# Nanobody replacements against an ArsR/SmtB family transcription factor

The target, an ArsR/SmtB family transcription factor from Myxococcaceae: MKVIPSTLADVFKALSDEHRLKMLDFIATKDPDACRTGEGICACDVQDFIGLAQPTVSQHLRILVDAGLLDVERRGKWNYYTLNAKGFTSAQKALEHFQTLAPSTRKLRPAS

The starting nanobody: EVQLVESGGGLVQAGGSLRLSCVASGIEVIYHYMAWYRQPPGNERDWVATIGLITTFYADSVKGRFTVSRDNAKNTLYLQMNSLEPEDTATYYCWDYARKIWGQGTLVTVSS

Here is the predicted structure of the unmutated complex.
């Protein structure tokens, strides 16, 4: 098995776990100034939220980073996590492809 | 144009219940991270509750008493407020994370 940049399948696998979806919700909405360091969301903030053991949280965060759904930045002794739009864009475009090929329906609402 | 319109505020006695509504247009609430904030008289806006993809989050002061939810068919975000206390008196605002827009607010007054 060769290590490659995240594949579309890897992105969907990363998204198919309830704990990881909850972690994404948390990272997407938590005020980084209200976190432990006041400078961003660290693994400890995620652990406090989700209530799982530290090794388990670290593994989940690694899966999300490797799938290209999170960015991680080390500042001092802390790792900070933010959403990475590129991984989500890949999944969105693939799903849009299937949506475009599906039979049209008159029930779709206009955006405006 | 994206718009958020809150309603359901009013005068209620301590210990009572009230349900606020936030009707959205220009977005589909099922796909948007959204929140309720409140601004007590003479104070700054405080975060109350957030609804994410599959998770809800609550400020400690309202946890167990307030429930955020949404209704796809009506394109509406709700805040069910139970066991109301005078300190819950505030103007309540709906917020959309992606578009960074506020509603106009609805006033809740809790009398003793």
């Amino acid at each position: 098995m060769k290590v490659i940049p995240s594949t579309l399948a890897d992105v969907f696998k990363a998204l198919s776990d309830e704990h990881r979806l909850k972690m994404l919700d948390f990272i997407a909405t938590k005020d980084p100034d209200a976190c432990r360091t006041g400078e961003g969301i660290c693994a400890c903030d995620v652990q406090d939220f989700i209530g799982l053991a530290q090794p388990t949280v670290s593994q989940h965060l690694r899966i999300l980073v490797d799938a290209g759904l999170l960015d991680v930045e080390r500042r001092g002794k802390w790792n900070y996590y933010t959403l990475n739009a590129k991984g989500f864009t890949s999944a969105q475009k693939a799903l849009e492809h299937f949506q475009t090929l599906a039979p049209s329906t008159r029930k779709l609402r206009p955006a405006s | 144009e994206v718009q958020l319109v809150e309603s359901g505020g009013g005068l209620v006695q301590a210990g009572g219940s009230l349900r606020l509504s936030c009707v959205a247009s220009g977005i589909e609430v099922i796909y948007h991270y959204m929140a309720w904030y409140r601004q007590p008289p003479g104070n700054e806006r405080d975060w109350v509750a957030t609804i994410g993809l599959i998770t809800t989050f609550y400020a400690d002061s309202v946890k167990g008493r307030f429930t955020v939810s949404r209704d796809n068919a009506k394109n509406t975000l709700y805040l069910q407020m139970n066991s109301l206390e005078p300190e819950d008196t505030a103007t309540y605002y709906c917020w959309d994370y992606a578009r960074k827009i506020w509603g106009q607010g609805t006033l809740v007054t809790v009398s003793s």

The site is a mostly helical patch around the target's Asp25, Phe26, Thr29 and Phe49. The binder reaches it through CDR1 (Tyr33), CDR2 (Thr50, Leu53, Ile54, Thr55, Phe57) and CDR3 (Tyr97). Numbering is sequential along each chain, without an antibody scheme. Nothing here is measured: all structures and binding effects are model predictions.

## 1. Thr55→Met

The binder's Thr55 packs against the target's Asp25 and Phe49 and hydrogen-bonds to Asp25 through backbone and side chain. All told, the variant is predicted to bind much more weakly than the starting design. No reliable placement emerges; a long side chain without a hydroxyl may fit poorly in this version of the loop.

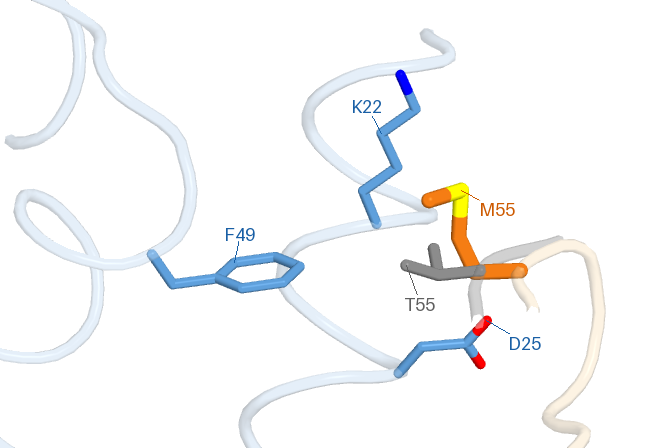
Thr55→Met near the target's Lys22, Asp25 and Phe49, with the old side chain gray, the new one orange and target residues blue. Each close-up shows one of several predicted models, with close polar atoms joined by dashes; some don't hold up in repeat predictions, and the text doesn't count them.

## 2. Phe57→Leu

The binder's Phe57 rests against the target's Asp25, Phe26 and Phe49. Note on this replacement: predicted binding drops sharply. The complex cannot be modelled with confidence. Leucine may lack the reach and flat face to cover the two target rings.

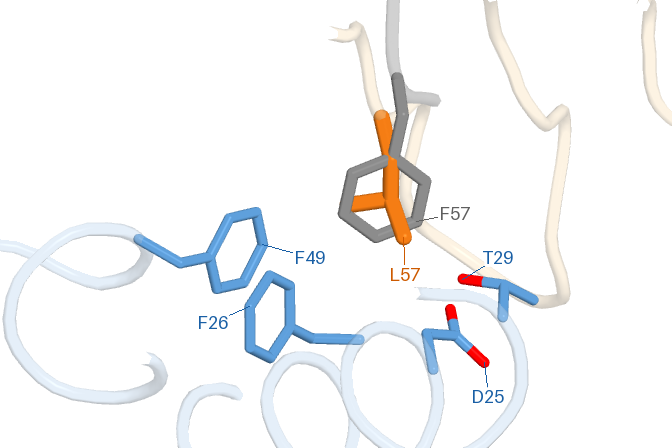
Phe57→Leu beside the target's Asp25, Phe26 and Phe49.

## 3. Leu53→Val and Ile54→Ser

Both binder residues make backbone hydrogen bonds to the target's Asp25, and Ile54 also touches Glu18, Leu21 and Lys22. Status of the pair: predicted affinity greatly diminished versus the running best. The binding mode becomes uncertain. Serine offers little packing surface, but valine may share the blame.

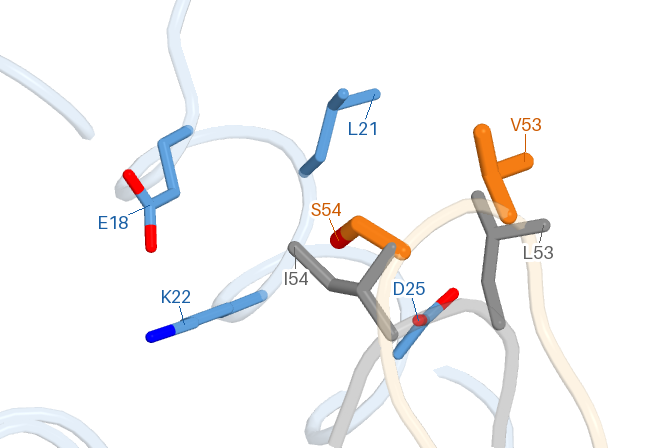
Leu53→Val and Ile54→Ser with the target's Glu18, Leu21, Lys22 and Asp25.

## 4. Thr55→Asn

This replacement again changes the binder threonine lying against the target's Asp25 and Phe49. Once asparagine is introduced, the nanobody is expected to be a far weaker binder. It has no dependable placement, suggesting that hydrogen-bonding ability alone cannot stand in for threonine's shape.

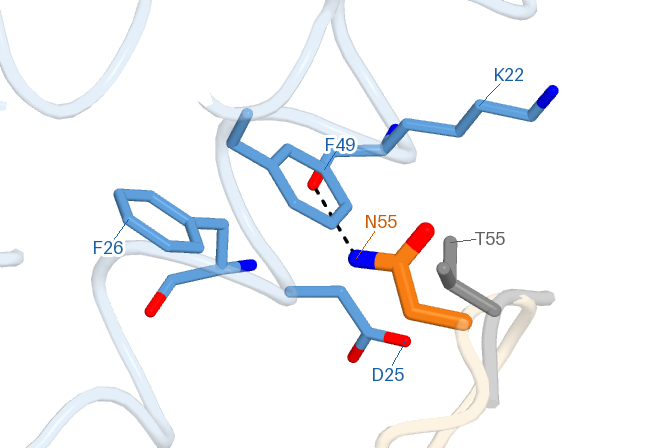
Thr55→Asn among the target's Lys22, Asp25, Phe26 and Phe49.

## 5. Thr55→Glu and Phe57→Arg

Both binder residues contact the target's Asp25 and Phe49, and Phe57 also meets Phe26. In the presence of the two replacements, modelled binding appears severely diminished. No convincing complex forms. Glutamate could repel Asp25, though its effect cannot be separated from arginine's.

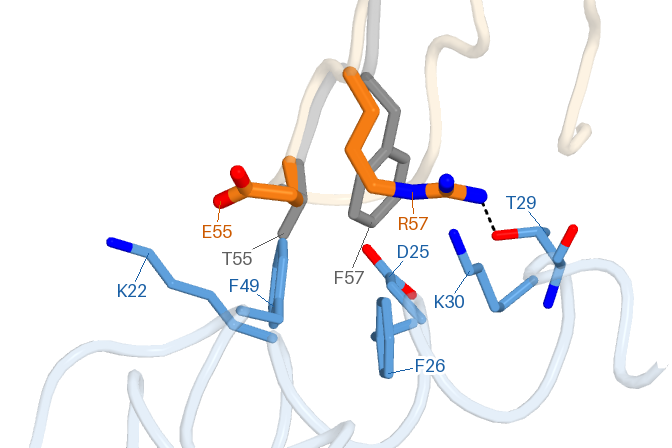
Thr55→Glu and Phe57→Arg near the target's Asp25, Phe26, Lys30 and Phe49.

## 6. Thr50→His

The binder's Thr50 touches only the target's Thr29. The variant's predicted binding parallels the running best, and threonine stays. Histidine keeps the contact and adds a hydrogen bond to Thr29, while the binder's Tyr33 stops packing against Asp25. Gain and loss may cancel.

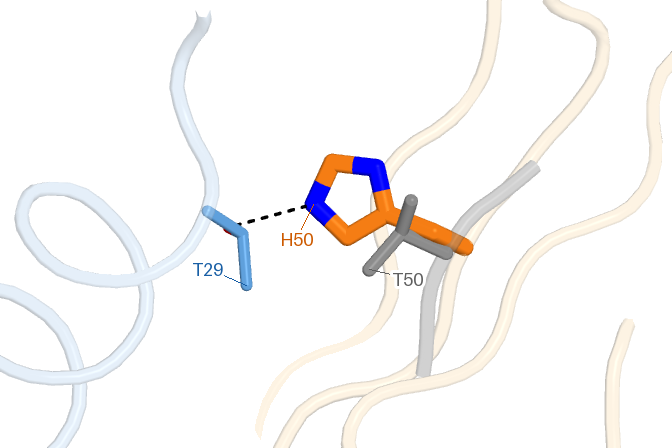
Thr50→His beside the target's Thr29.

## 7. Tyr33→Asn

The binder's Tyr33 hydrogen-bonds to the target's Asp25 and packs against Asp25, Ala28 and Thr29. All told, the variant is predicted to bind more strongly, and it becomes the running best. Asparagine retains the hydrogen bond and the Thr29 contact, and the binder's Thr55 now reaches Lys22. A smaller side chain may let CDR2 settle more comfortably.

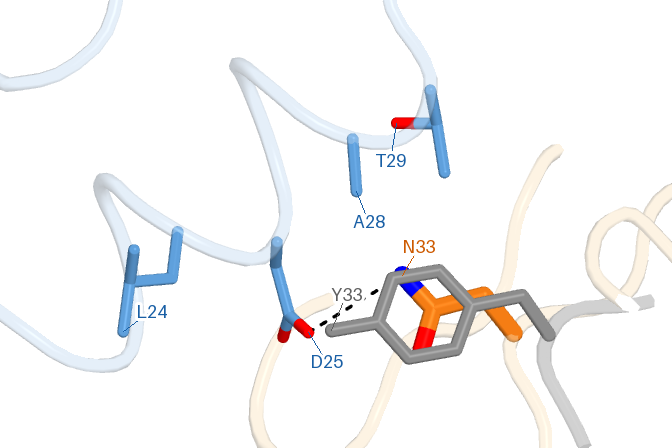
Tyr33→Asn with the target's Leu24, Asp25, Ala28 and Thr29.

## 8. Tyr97→Met

The binder's Tyr97 leans on the target's Thr29. Note on this replacement: computed binding goes down. Methionine touches the same residue, so the contacts do not explain the decline; a rigid ring may simply make a better surface.

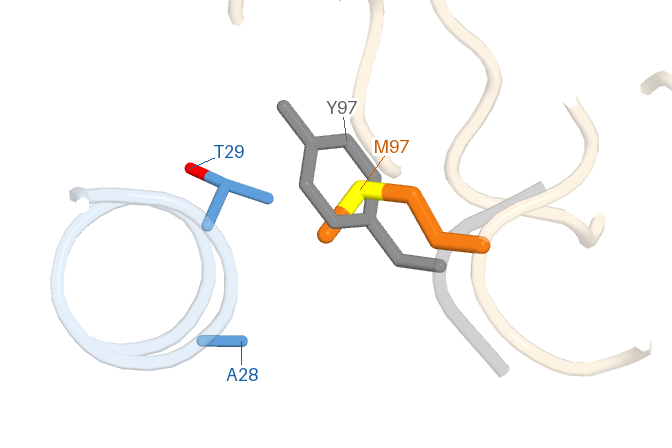
Tyr97→Met near the target's Ala28 and Thr29.

## 9. Ile54→Phe

The binder's Ile54 sits against the target's Glu18, Leu21 and Lys22, with its backbone bonded to Asp25. Status of the replacement: predicted affinity greatly improved, giving a new running best. Phenylalanine keeps the backbone bond and trades Glu18 for packing against Asp25. Its ring probably covers Leu21 and the hydrocarbon stem of Lys22 well. The gain comes even though the binder's Thr55 loses its side-chain bond to Asp25.

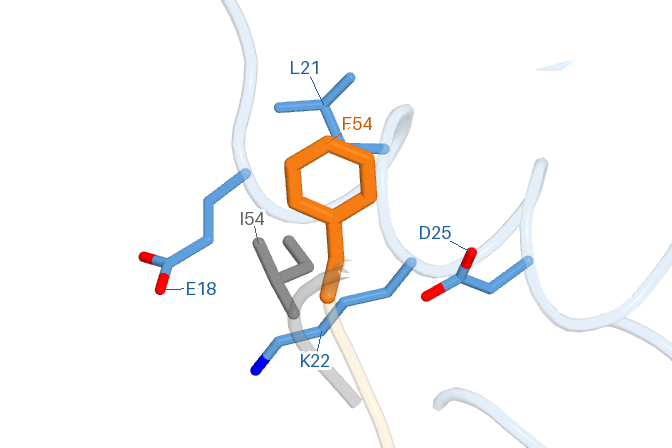
Ile54→Phe against the target's Glu18, Leu21, Lys22 and Asp25.

## 10. Leu53→Arg and Tyr97→Thr

The binder's Leu53 bonds to the target's Asp25 through its backbone, and Tyr97 touches Thr29. Once both replacements are introduced, the nanobody is predicted to be a much weaker binder. Its position is unresolved. Losing the ring may hurt, as with Met97, but arginine could also disturb CDR2.

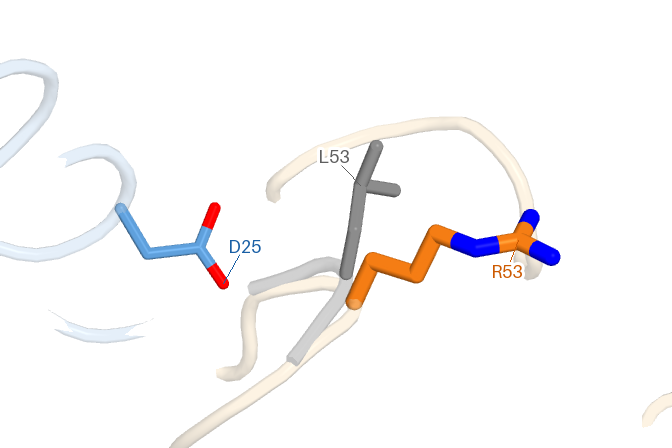
Leu53→Arg beside the target's Asp25.

## 11. Phe54→Tyr and Phe57→Ser

The binder's Phe54 covers the target's Leu21, Lys22 and Asp25, while Phe57 now meets Phe26, Lys30 and Phe49. In the presence of this pair, predicted binding appears diminished. Tyrosine keeps the backbone bond but stops packing against Asp25, and serine makes no lasting contact. The binder's Thr55 regains its side-chain bond. Uncovering the target's rings is a plausible cost, though neither replacement is tested alone.

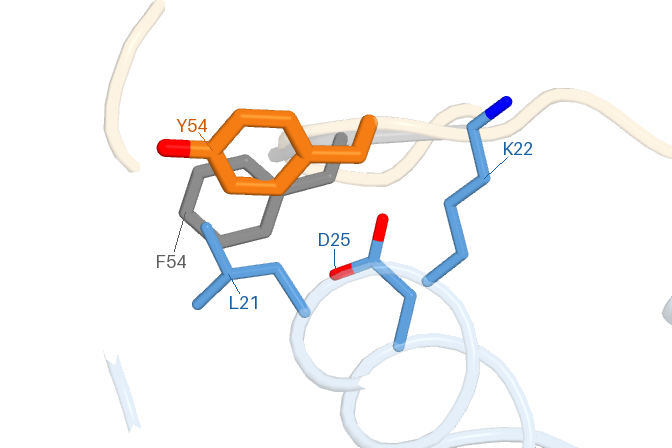
Phe54→Tyr with the target's Leu21, Lys22 and Asp25.

## 12. Leu53→Phe and Phe54→Leu

Both binder backbones bond to the target's Asp25, and Phe54 also packs against it, Leu21 and Lys22. The swapped variant's predicted binding falls far below the running best. No trustworthy arrangement results. Composition is unchanged, so the ring's location probably matters more than overall hydrophobicity.

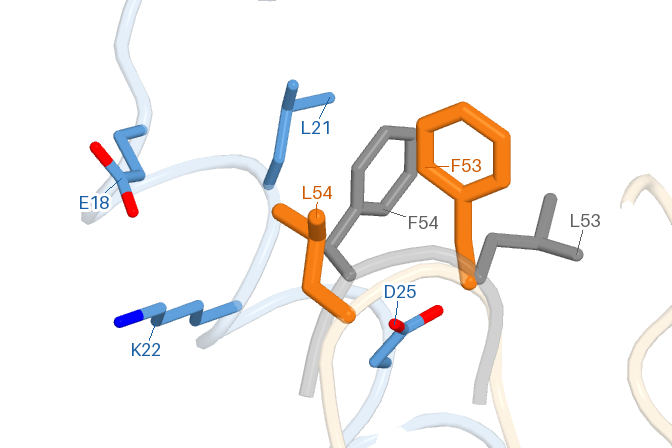
Leu53→Phe and Phe54→Leu near the target's Glu18, Leu21, Lys22 and Asp25.

## 13. Leu53→Gly and Thr55→Ile

These binder residues both make backbone bonds to the target's Asp25, and Thr55 packs against Lys22, Asp25 and Phe49. All told, the variant is expected to bind far more weakly. The model cannot place it reliably. Glycine may loosen the loop, or isoleucine may crowd the aspartate.

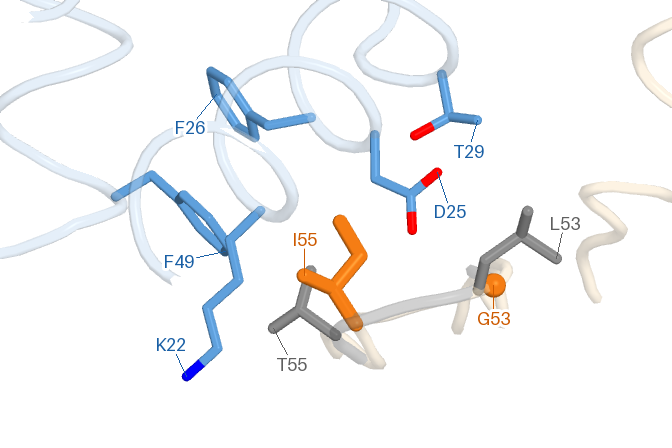
Leu53→Gly and Thr55→Ile near the target's Lys22, Asp25 and Phe49.

## 14. Thr55→Tyr and Phe57→Ile

The binder's Thr55 contacts the target's Lys22, Asp25 and Phe49, and Phe57 contacts Phe26, Lys30 and Phe49. Note on the pair: modelled binding falls steeply. The nanobody shifts, and its Thr50 leaves the target's Thr29. Tyrosine packs against Asp25, Phe26 and Phe49 and bonds to Thr29, but the backbone bond to Asp25 disappears. Isoleucine reaches only Phe49. Together they seem to pull CDR2 out of alignment.

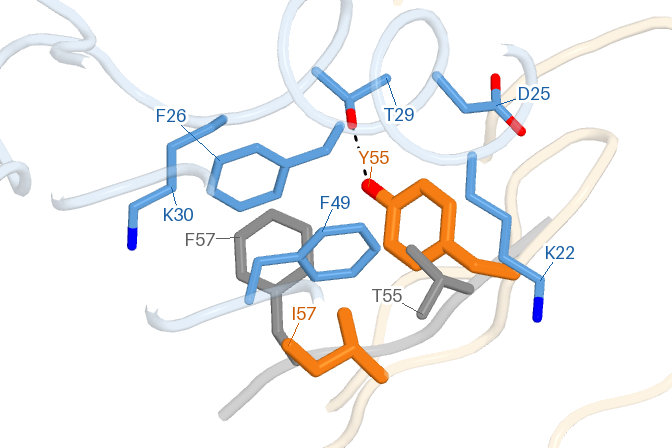
Thr55→Tyr and Phe57→Ile with the target's Asp25, Phe26, Thr29 and Phe49.

## 15. Arg99→Ser

The binder's Arg99, in CDR3, has no persistent target contact. Status of the replacement: predicted affinity retained, with the running best unchanged. Serine makes no steady contact either, which probably explains the indifference.

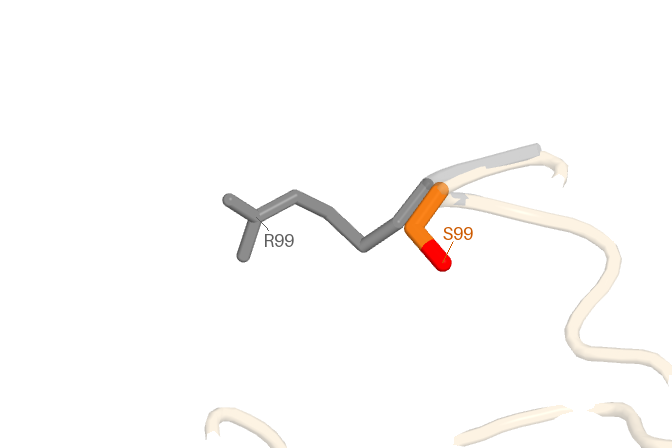
Arg99→Ser, with no target residue close enough to draw.

## 16. Thr55→Met

Now accompanied by Asn33 and Phe54, the binder's Thr55 packs against the target's Lys22, Asp25 and Phe49 and keeps its backbone bond. Once methionine is introduced, the nanobody is predicted to be a weaker binder. Unlike in trial 1, it holds a defined position. The backbone bond and the Lys22 and Phe49 contacts survive, but packing against Asp25 is lost, a possible cause of the decline.

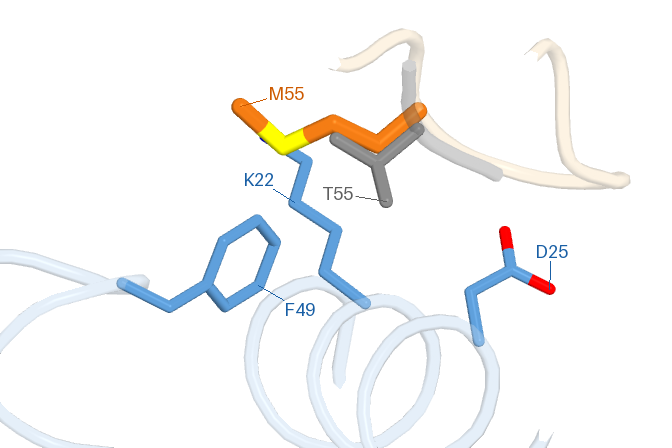
Thr55→Met beside the target's Lys22, Asp25 and Phe49.

## 17. Ile30→Glu and Phe57→Arg

The binder's Ile30, in CDR1, makes no steady contact, while Phe57 lies against the target's Phe26, Lys30 and Phe49. In the presence of both replacements, predicted binding appears enhanced, and both enter the running best. Glutamate makes no steady contact either. Arginine keeps all three contacts and hydrogen-bonds to Thr29's side chain and backbone, despite the nearby positive charge of Lys30. The binder's Thr55 recovers its side-chain bond to Asp25.

Arginine's reach and polar tip may explain the gain, although glutamate's share is unknown. The loss in trial 5 may therefore reflect Glu55 or the earlier background.

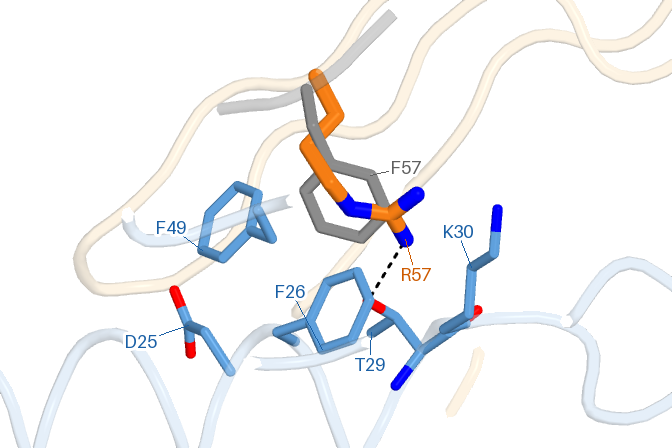
Phe57→Arg among the target's Phe26, Thr29, Lys30 and Phe49.

## 18. Thr55→Met

With Arg57 nearby, the binder's Thr55 packs against the target's Lys22, Asp25 and Phe49 and bonds twice to Asp25. The variant's predicted binding parallels the running best, so threonine stays. Methionine keeps the backbone bond and packs against Asp25 and Phe49. The Lys22 contact and side-chain bond vanish, as does Arg57's bond to the target's Thr29 backbone. The contacts do not fully explain this tolerance, but methionine's cost evidently depends on the surrounding design.

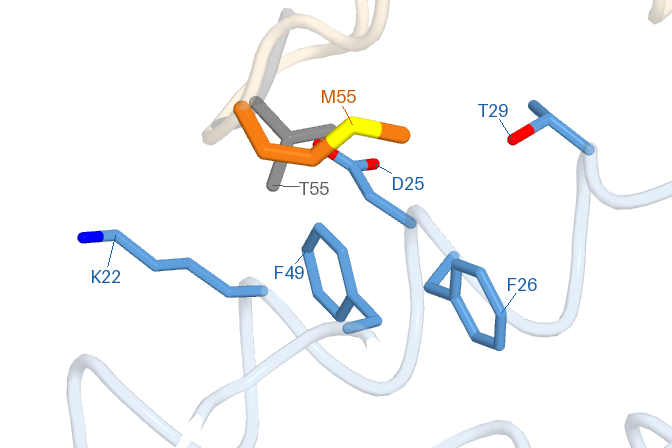
Thr55→Met with the target's Lys22, Asp25, Thr29 and Phe49.

## The final design

The overall best comes from trial 17 and carries Ile30→Glu, Tyr33→Asn, Ile54→Phe and Phe57→Arg. It is predicted to bind far better than the start, with a confidently modelled interface.

Final sequence: EVQLVESGGGLVQAGGSLRLSCVASGIEVEYHNMAWYRQPPGNERDWVATIGLFTTRYADSVKGRFTVSRDNAKNTLYLQMNSLEPEDTATYYCWDYARKIWGQGTLVTVSS

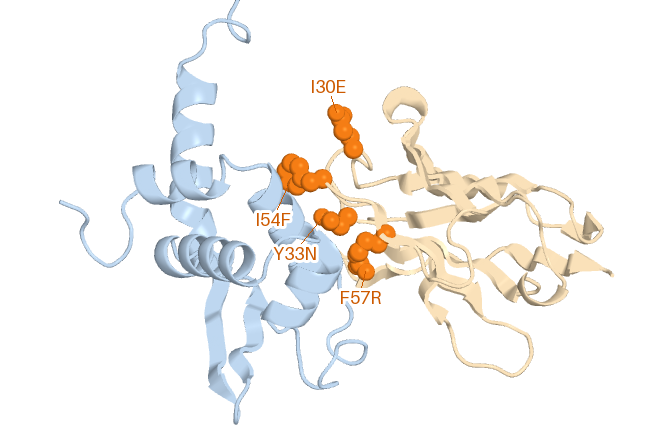
The final complex, with the target pale blue, the binder pale orange and side chains that differ from the start as orange spheres.

## What this target wants

The predictions favor a binder that surrounds the target's Asp25 with hydrogen bonds, from the backbone of positions 53–55 and from Asn33 and Thr55. At binder position 54 they favor phenylalanine over the target's Leu21 and Lys22. Position 57 suits a large side chain spanning the target's Phe26 and Phe49: phenylalanine serves, and arginine, in the improved design with Glu30, also bonds to Thr29. Against that threonine, the binder's Tyr97 fares better than methionine, while position 50 accepts threonine or histidine.

The predictions discourage shortening position 57 or replacing Thr55, where only methionine breaks even, and only in the final background. Leu53 is safest retained: every variant changing it is predicted to be much weaker, though each also carries a second replacement.